User: What chemical problem does this site pose for a minibinder?

Advisor: The target, an RNA polymerase sigma-70 region 2 domain-containing protein from Sphingomonadales, offers a largely helical surface with a hydrophobic middle, flanked by arginines on one side and aspartates on the other. A binder has to cover the middle while accommodating both charges. Every structure and outcome here is computed, not measured, with each effect resting on how a model rates the interface.

User: The sequences are these.

Target: MRADGVTLGRLMAEAQRGDRRAYAQLLQECAGWLKRFYGRRVPPCQIDDLIQETLMSVHGKRATYDPTRPFLPWLAAIARCSPSAPMAQI

Starting binder, our first template: DPESVEELARKLSSMSSSEVFRFLVKPFAEGDVKELRKLLESTTNPKVKRLIEFFLDVAEAFEKPEKAQ

The predicted pose of the binder on its target:
């Protein structure tokens, strides 16, 4: 069963406290979610590059995630704001 | 040693970025930074290099001096 937004928020909170393995699991789950998110929105040839770019942004902004708020809306906002994403069209 | 670093770098270059990511997350999770650095030196594919560089950058965040104490 894939991790839901509550589980992802917990993993990010644990990663914020220094849990490397929780962060590794979080990044894997985010990559899967982003593959589905972009798969409905952008040409297939761009998906892998957008996932990488978005995961880099997730890492750079990881301290801004508020564990009391839903994780998936936070992730989706980053995915739509990725520099290469044509999010004005989505 | 079942695979050379060059052999592994070639294998990674034939994989999708998603597949490369899944492969690299394990040495990151285990803290094996030296393996990631060796792969970076042997990799010419730009997409694979970017992923290795990402995991090296992430690994540094967990190895800051305050955590090394």
């Amino acid at each position: 069963m894939r991790a839901d937004g509550v589980t992802l928020g917990r993993l990010m909170a644990e990663a914020q406290r220094g849990d490397r393995r929780a962060y590794a699991q979080l990044l894997q789950e985010c990559a899967g979610w982003l593959k589905r998110f972009y798969g409905r929105r952008v040409p297939p040839c761009q998906i892998d590059d957008l996932i990488q770019e978005t995961l880099m942004s997730v890492h750079g902004k990881r301290a801004t995630y508020d564990p009391t708020r839903p994780f998936l809306p936070w992730l989706a906002a980053i995915a739509r704001c990725s520099p290469s994403a044509p999010m004005a069209q989505i | 040693d079942p695979e050379s670093v060059e052999e592994l770098a070639r294998k990674l270059s034939s994989m999708s970025s998603s597949e490369v990511f899944r492969f690299l997350v394990k040495p990151f999770a285990e803290g094996d930074v030296k393996e990631l650095r060796k792969l970076l030196e042997s990799t010419t594919n730009p997409k694979v290099k970017r992923l290795i560089e990402f995991f090296l950058d992430v690994a540094e965040a967990f190895e800051k001096p305050e955590k090394a104490q």

Binder Ser18 hydrogen-bonds to target Asp48, and Phe62 rests on target Gly18, Asp19, Arg20 and Tyr23. With p.Ser18Val and p.Phe62Met, is the predicted complex more or less stable?

Advisor: Less stable. Val18 trades the hydrogen bond for contact with target Lys35, and Met62 loses target Asp19. Either loss could matter.

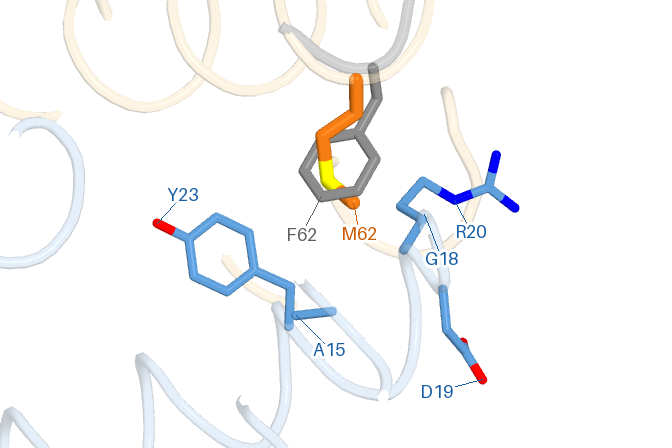
Binder p.Phe62Met near target Gly18, Arg20 and Tyr23, with the old side chain gray, the new orange and target residues blue. These views use one predicted model apiece and draw its polar contacts as dashes; the discussion ignores those that don't recur across predictions.

User: Binder Ala29 grazes target Arg20, Arg21 and Ala24, while Val58 meets target Tyr23 and His59. How does predicted binding shift with p.Ala29Tyr and p.Val58Ile?

Advisor: It hardly shifts. Tyr29 adds packing and backbone hydrogen bonds at the arginines, without evident benefit, and Ile58 keeps valine's partners. The template stays.

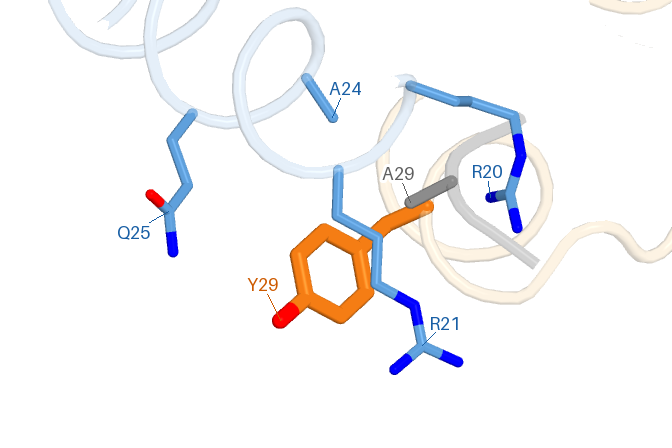
Binder p.Ala29Tyr near target Arg20, Arg21 and Ala24.

User: Binder Phe21 lies against target Leu27, Ala31 and Leu55, and Ala61 skims target Arg62. Do p.Phe21Asp and p.Ala61Ser make a stronger or weaker binder?

Advisor: Much weaker, by prediction, with no reliable placement on the target. A short carboxylate is plausibly costly among hydrophobic residues, though serine may contribute.

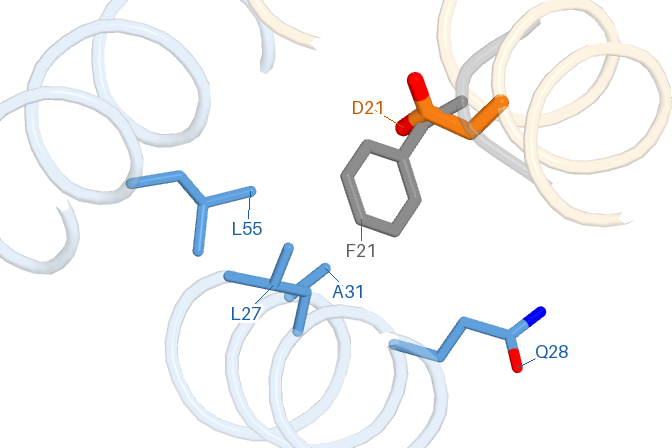
Binder p.Phe21Asp near target Leu27, Ala31 and Leu55.

User: Binder Gly31, in a loop, brushes target Arg20, and Phe54 covers target Leu55, Met56 and His59. What happens to stability with p.Gly31Asp and p.Phe54Val?

Advisor: Predicted stability falls sharply, and the binding geometry becomes uncertain. Valine may be too small to cover that patch, or aspartate may disturb the loop.

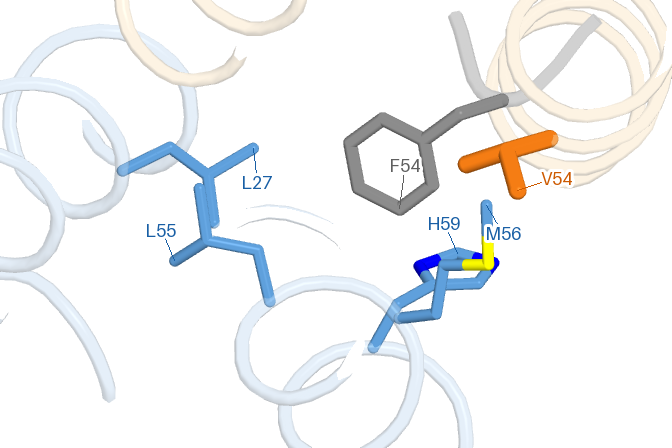
Binder p.Phe54Val near target Leu55, Met56 and His59.

User: Binder Glu30 just reaches target Arg21, and Lys67 has no lasting partner. Do p.Glu30Asp and p.Lys67Arg shift binding?

Advisor: Not appreciably in the prediction, so neither is kept. Asp30 forms a salt bridge with target Arg21, perhaps too exposed to water to help, while Arg67 stays free.

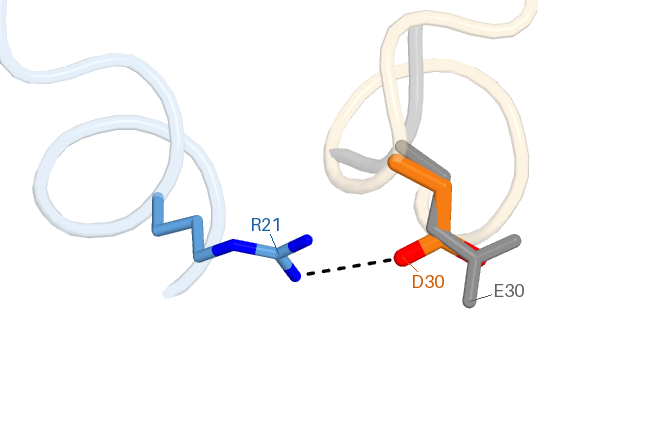
Binder p.Glu30Asp near target Arg21.

User: Take p.Ala29Tyr, beside the target's arginines, with p.Phe54Tyr, over target Leu55, Met56 and His59. Stronger or weaker?

Advisor: Far weaker, as modelled, without a trustworthy bound arrangement. Tyr29 is tolerated alongside Ile58, so suspicion falls on Tyr54, whose hydroxyl may be crowded or buried without a partner.

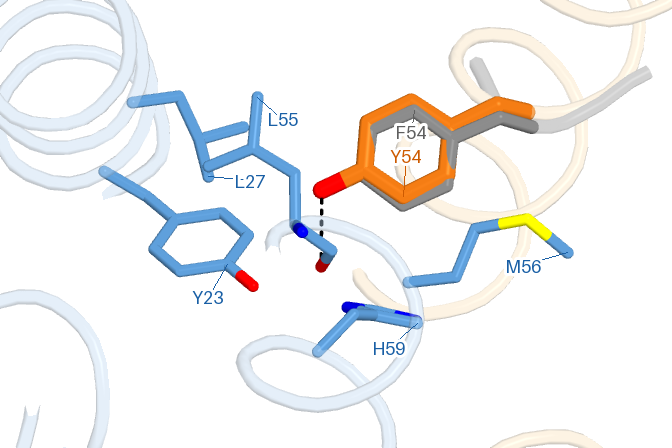
Binder p.Phe54Tyr near target Leu27, Leu55, Met56 and His59.

User: Binder Ser17 touches target Asp48 and hydrogen-bonds to target Gln52; Val58 sits on target Tyr23 and His59. Is the complex more or less stable with p.Ser17Glu and p.Val58Gln?

Advisor: Much less stable, the model suggests. Glu17 brings negative charge close to target Asp48 and Asp49, making repulsion likely. Gln58 hydrogen-bonds to valine's former partners, but may lose hydrophobic fit.

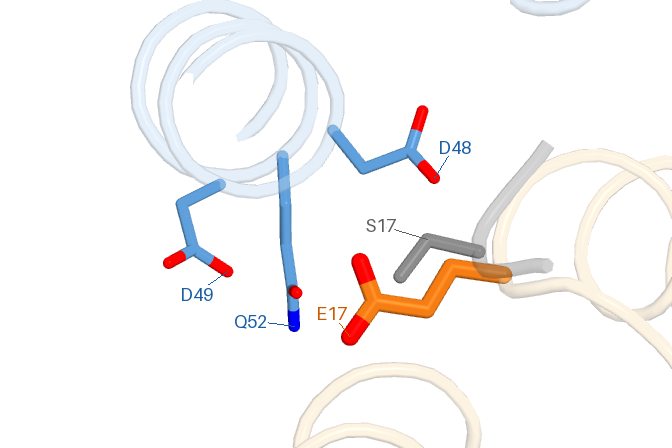
Binder p.Ser17Glu near target Asp48, Asp49 and Gln52.

User: Binder Phe55 and Asp57 lightly touch target Leu27 and His59, respectively. Which way does binding move with p.Phe55Thr and p.Asp57Ser?

Advisor: Downward, by prediction. Ser57 hydrogen-bonds to target His59, but Thr55 makes no steady contact, and binder Phe21 and Val25 each lose a partner. Phe55 may help brace the binding face.

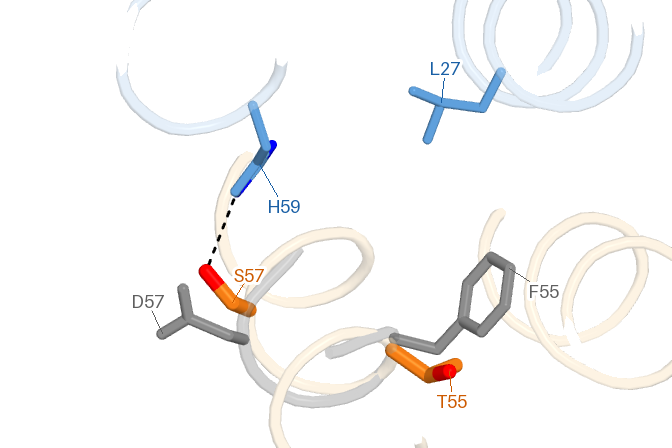
Binder p.Phe55Thr and p.Asp57Ser near target Leu27 and His59.

User: Binder Arg50 leans on target Met56, while Lys67 is unengaged. Would you call the design with p.Arg50Gln and p.Lys67Asp stronger or weaker?

Advisor: Neither; predicted binding is comparable, and the template stands. Gln50 still reaches target Met56 and Asp67 stays free, so both positive charges appear dispensable here.

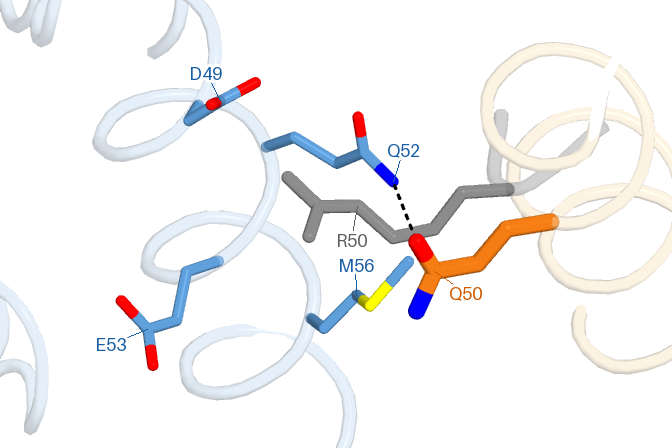
Binder p.Arg50Gln near target Gln52, Glu53 and Met56.

User: Does p.Ser17His alone, replacing the serine that contacts target Asp48 and Gln52, alter stability?

Advisor: The computed complex is about equally stable, so serine stays. His17 keeps the Asp48 contact without the Gln52 hydrogen bond, and binder Ser18 switches from target Asp48 to Lys35. The polar contacts seem able to rearrange.

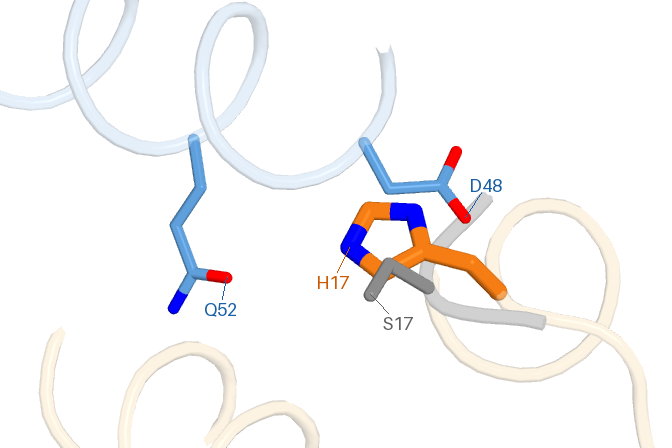
Binder p.Ser17His near target Asp48 and Gln52.

User: Binder Ala59 has no regular contact with the target. How does binding shift, if at all, with p.Ala59Asn?

Advisor: It shifts upward in the prediction, making this the new template. Asn59 hydrogen-bonds to target Arg20, probably because its amide offers an acceptor that alanine lacks. Binder Arg50 also gains a salt bridge with target Glu53.

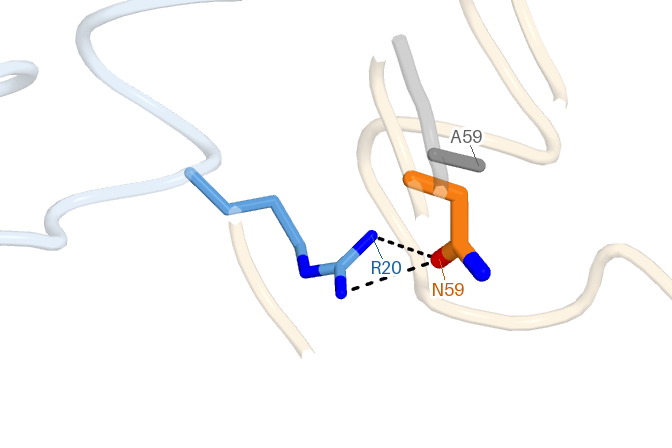
Binder p.Ala59Asn near target Arg20.

User: Binder Ser17 now meets target Asp48 and Gln52, and Phe21 meets target Leu27, Gln28, Gln52 and Leu55. Are p.Ser17Asn and p.Phe21Arg expected to strengthen or weaken binding?

Advisor: Neither, and the template holds. Asn17 adds a hydrogen bond to target Asp49. Arg21 lies along target Leu55 and hydrogen-bonds to Gln52; unlike aspartate, it may be long enough to pack while keeping its charge exposed.

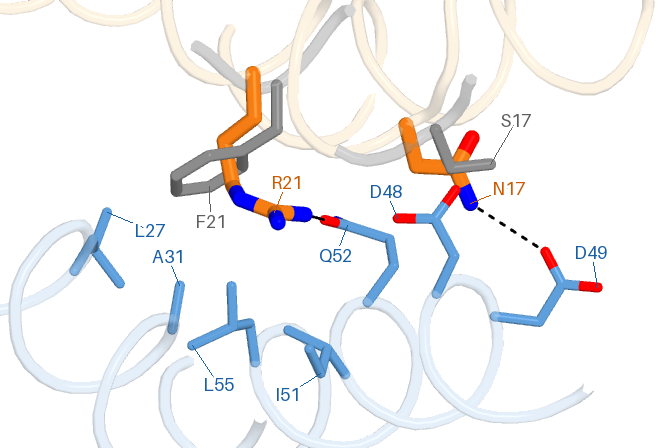
Binder p.Ser17Asn and p.Phe21Arg near target Asp48, Asp49, Gln52 and Leu55.

User: Binder Arg50 pairs with target Glu53 and touches Met56, while Val58 contacts target Tyr23 and His59. What do p.Arg50Tyr and p.Val58Ser do to stability?

Advisor: They lower it, as modelled. Tyr50 keeps Met56 but forfeits the salt bridge, and Ser58 scarcely reaches its neighbours. Lost hydrophobic contact at 58 would fit the earlier designs, though neither mutation is isolated.

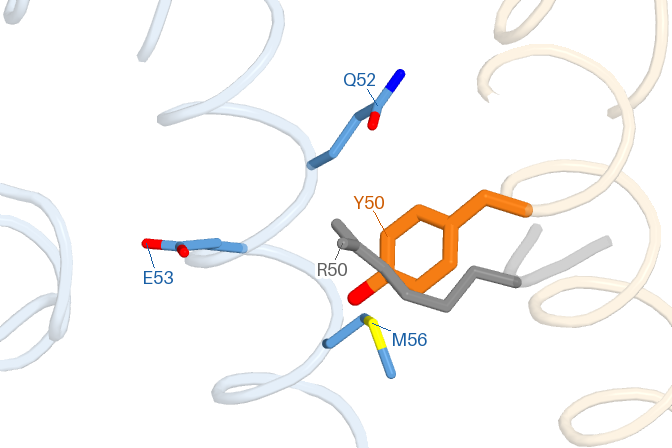
Binder p.Arg50Tyr near target Gln52, Glu53 and Met56.

User: Binder Gly31 skirts target Arg20, and Phe62 spans target Gly18, Asp19, Arg20 and Tyr23. Where does binding go with p.Gly31Asp and p.Phe62Trp?

Advisor: Steeply downward, by prediction. Asp31 finds no steady partner. Trp62 keeps the same neighbours, but the binder repositions and loses contacts elsewhere. The larger ring may be responsible, although both designs with Asp31 fare poorly.

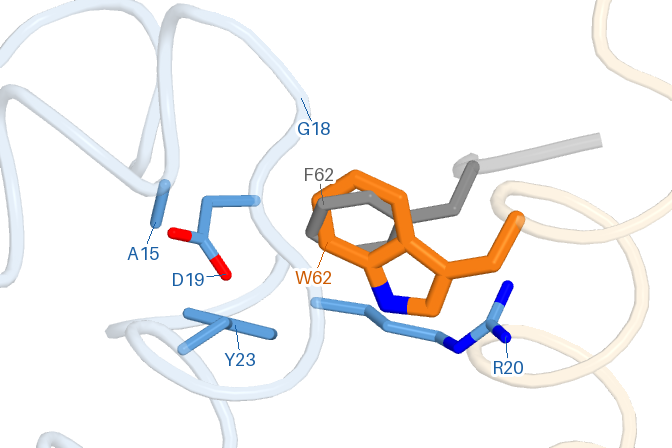
Binder p.Phe62Trp near target Gly18, Asp19, Arg20 and Tyr23.

User: Consider p.Phe21Val, at the ring contacting target Leu27, Gln28, Gln52 and Leu55, with p.Phe62Met, at the ring beside target Arg20 and Tyr23. Stronger or weaker?

Advisor: Stronger in the model, and both join the template. Val21 touches target Ala31, Met62 retains target Gly18, Arg20 and Tyr23, and binder Ser17 gains contacts with target Asp48 and Ile51. Smaller side chains may let the helices settle closer. Met62 also appears in a weaker design, so context seems to matter.

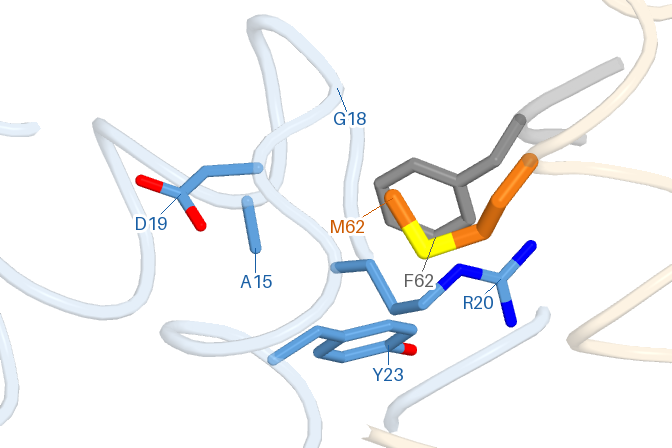
Binder p.Phe62Met near target Gly18, Arg20 and Tyr23.

User: Binder Gly31 sits just at target Arg20, and Pro65 has no consistent partner. With p.Gly31Lys and p.Pro65Met, is the complex more or less stable?

Advisor: More stable, by prediction, and both enter the template. Lys31 lies against target Arg20 despite their like charges, Met65 reaches target Arg17 and Gly18, and binder Glu66 forms a salt bridge with Arg20. The added packing may outweigh repulsion, and removing proline may steady the helix.

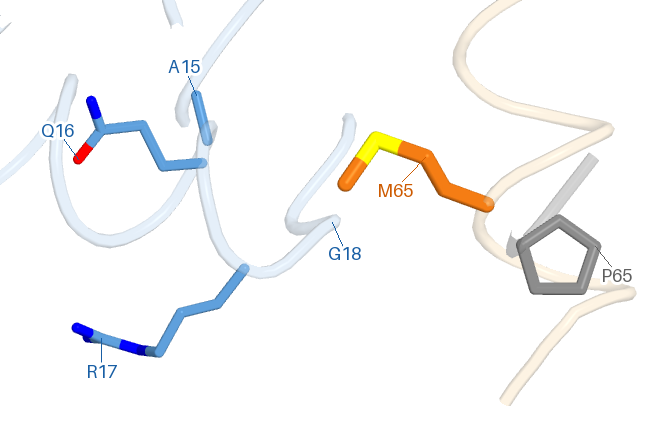
Binder p.Pro65Met near target Arg17 and Gly18.

User: Binder Ser17 hydrogen-bonds to target Asp48 and Gln52 and touches Ile51; Val25 rests on target Ala24 and Gln28. How does binding respond to p.Ser17Ala and p.Val25Thr?

Advisor: Predicted binding drops heavily. Ala17 keeps its packing but loses the hydrogen bonds, Thr25 loses target Gln28, and binder Ser18 and Val21 leave target Ala31. The missing hydroxyl at 17 or the added one at 25 could unsettle this helix's placement.

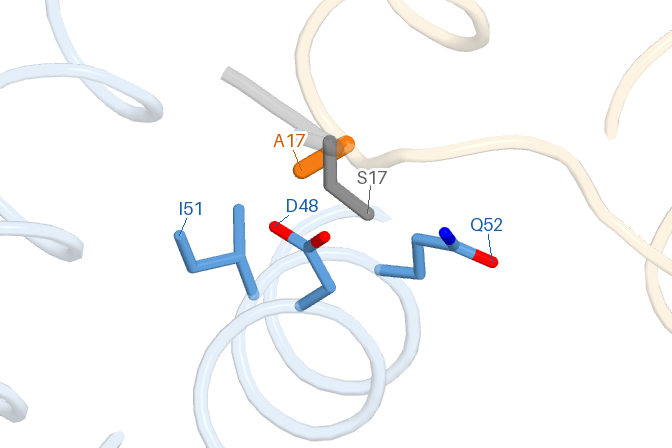
Binder p.Ser17Ala near target Asp48, Ile51 and Gln52.

User: Binder Arg22 lies against target Gln28. Does p.Arg22Glu give a stronger or weaker binder?

Advisor: Neither; the prediction is much as before, and arginine stays. Glu22 only grazes target Gln28, suggesting that this contact contributes little.

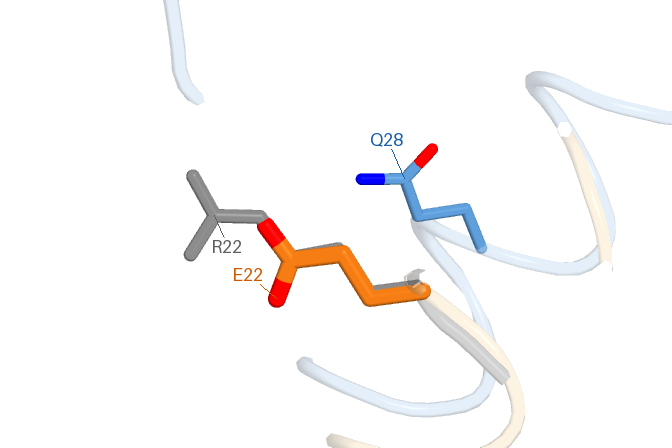
Binder p.Arg22Glu near target Gln28.

User: Pair p.Ser17Ala, at the serine bonded to target Asp48 and Gln52, with p.Phe55Ile, at the ring skimming target Leu27. More or less stable?

Advisor: Far less stable, as computed. Ala17 keeps a backbone hydrogen bond to target Asp48 but loses Gln52, and Ile55 has no steady partner. Both Ala17 designs show the same rearrangement around target Ala31, which implicates the lost serine without isolating it.

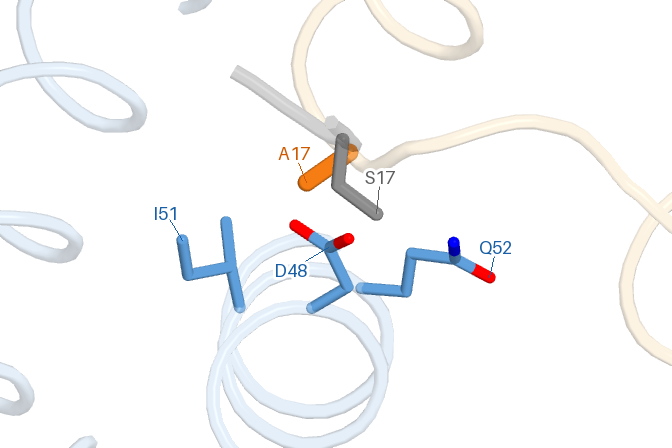
Binder p.Ser17Ala near target Asp48, Ile51 and Gln52.

User: Which design is best overall?

Advisor: The template carrying p.Phe21Val, p.Gly31Lys, p.Ala59Asn, p.Phe62Met and p.Pro65Met. Its interface is confidently modelled, and it is predicted to bind far better than the start.

Final binder: DPESVEELARKLSSMSSSEVVRFLVKPFAEKDVKELRKLLESTTNPKVKRLIEFFLDVNEAMEKMEKAQ

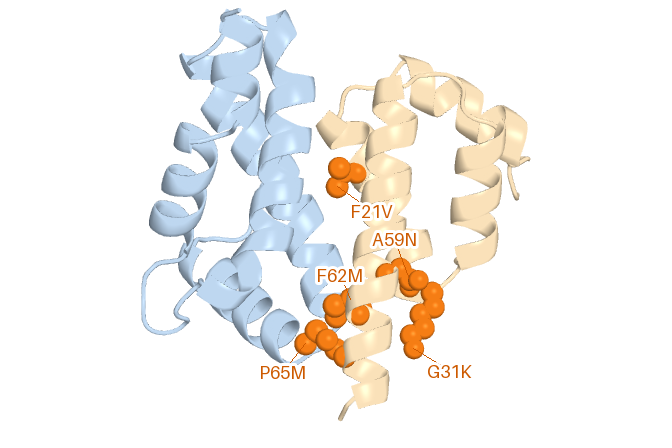
The final complex, with the target pale blue, the binder pale orange and side chains differing from the start as orange spheres.

User: What does this target want from a binder?

Advisor: The predictions favor a hydrophobic centre: binder Phe54 over target Leu27, Leu55, Met56 and His59, valine or isoleucine at 58 against target Tyr23, and Val25 and Phe28 by target Ala24. Binder position 21 needs no ring, and valine there with methionine at 62 is favored.

At the acidic end, they favor a polar, uncharged residue at binder position 17, with serine bonding to target Asp48 and Gln52 in the best design. At the basic end, they favor surrounding target Arg20, with binder Asn59 accepting a hydrogen bond, Glu66 pairing with it and Lys31 alongside, while Met65 extends the packing.

They disfavor designs with glutamate or alanine at binder position 17, aspartate at 21 or 31, polar residues at 58, tryptophan at 62, or the tested replacements of Phe54 and Phe55. These warnings all come from paired mutations, so blame on any single residue remains an inference.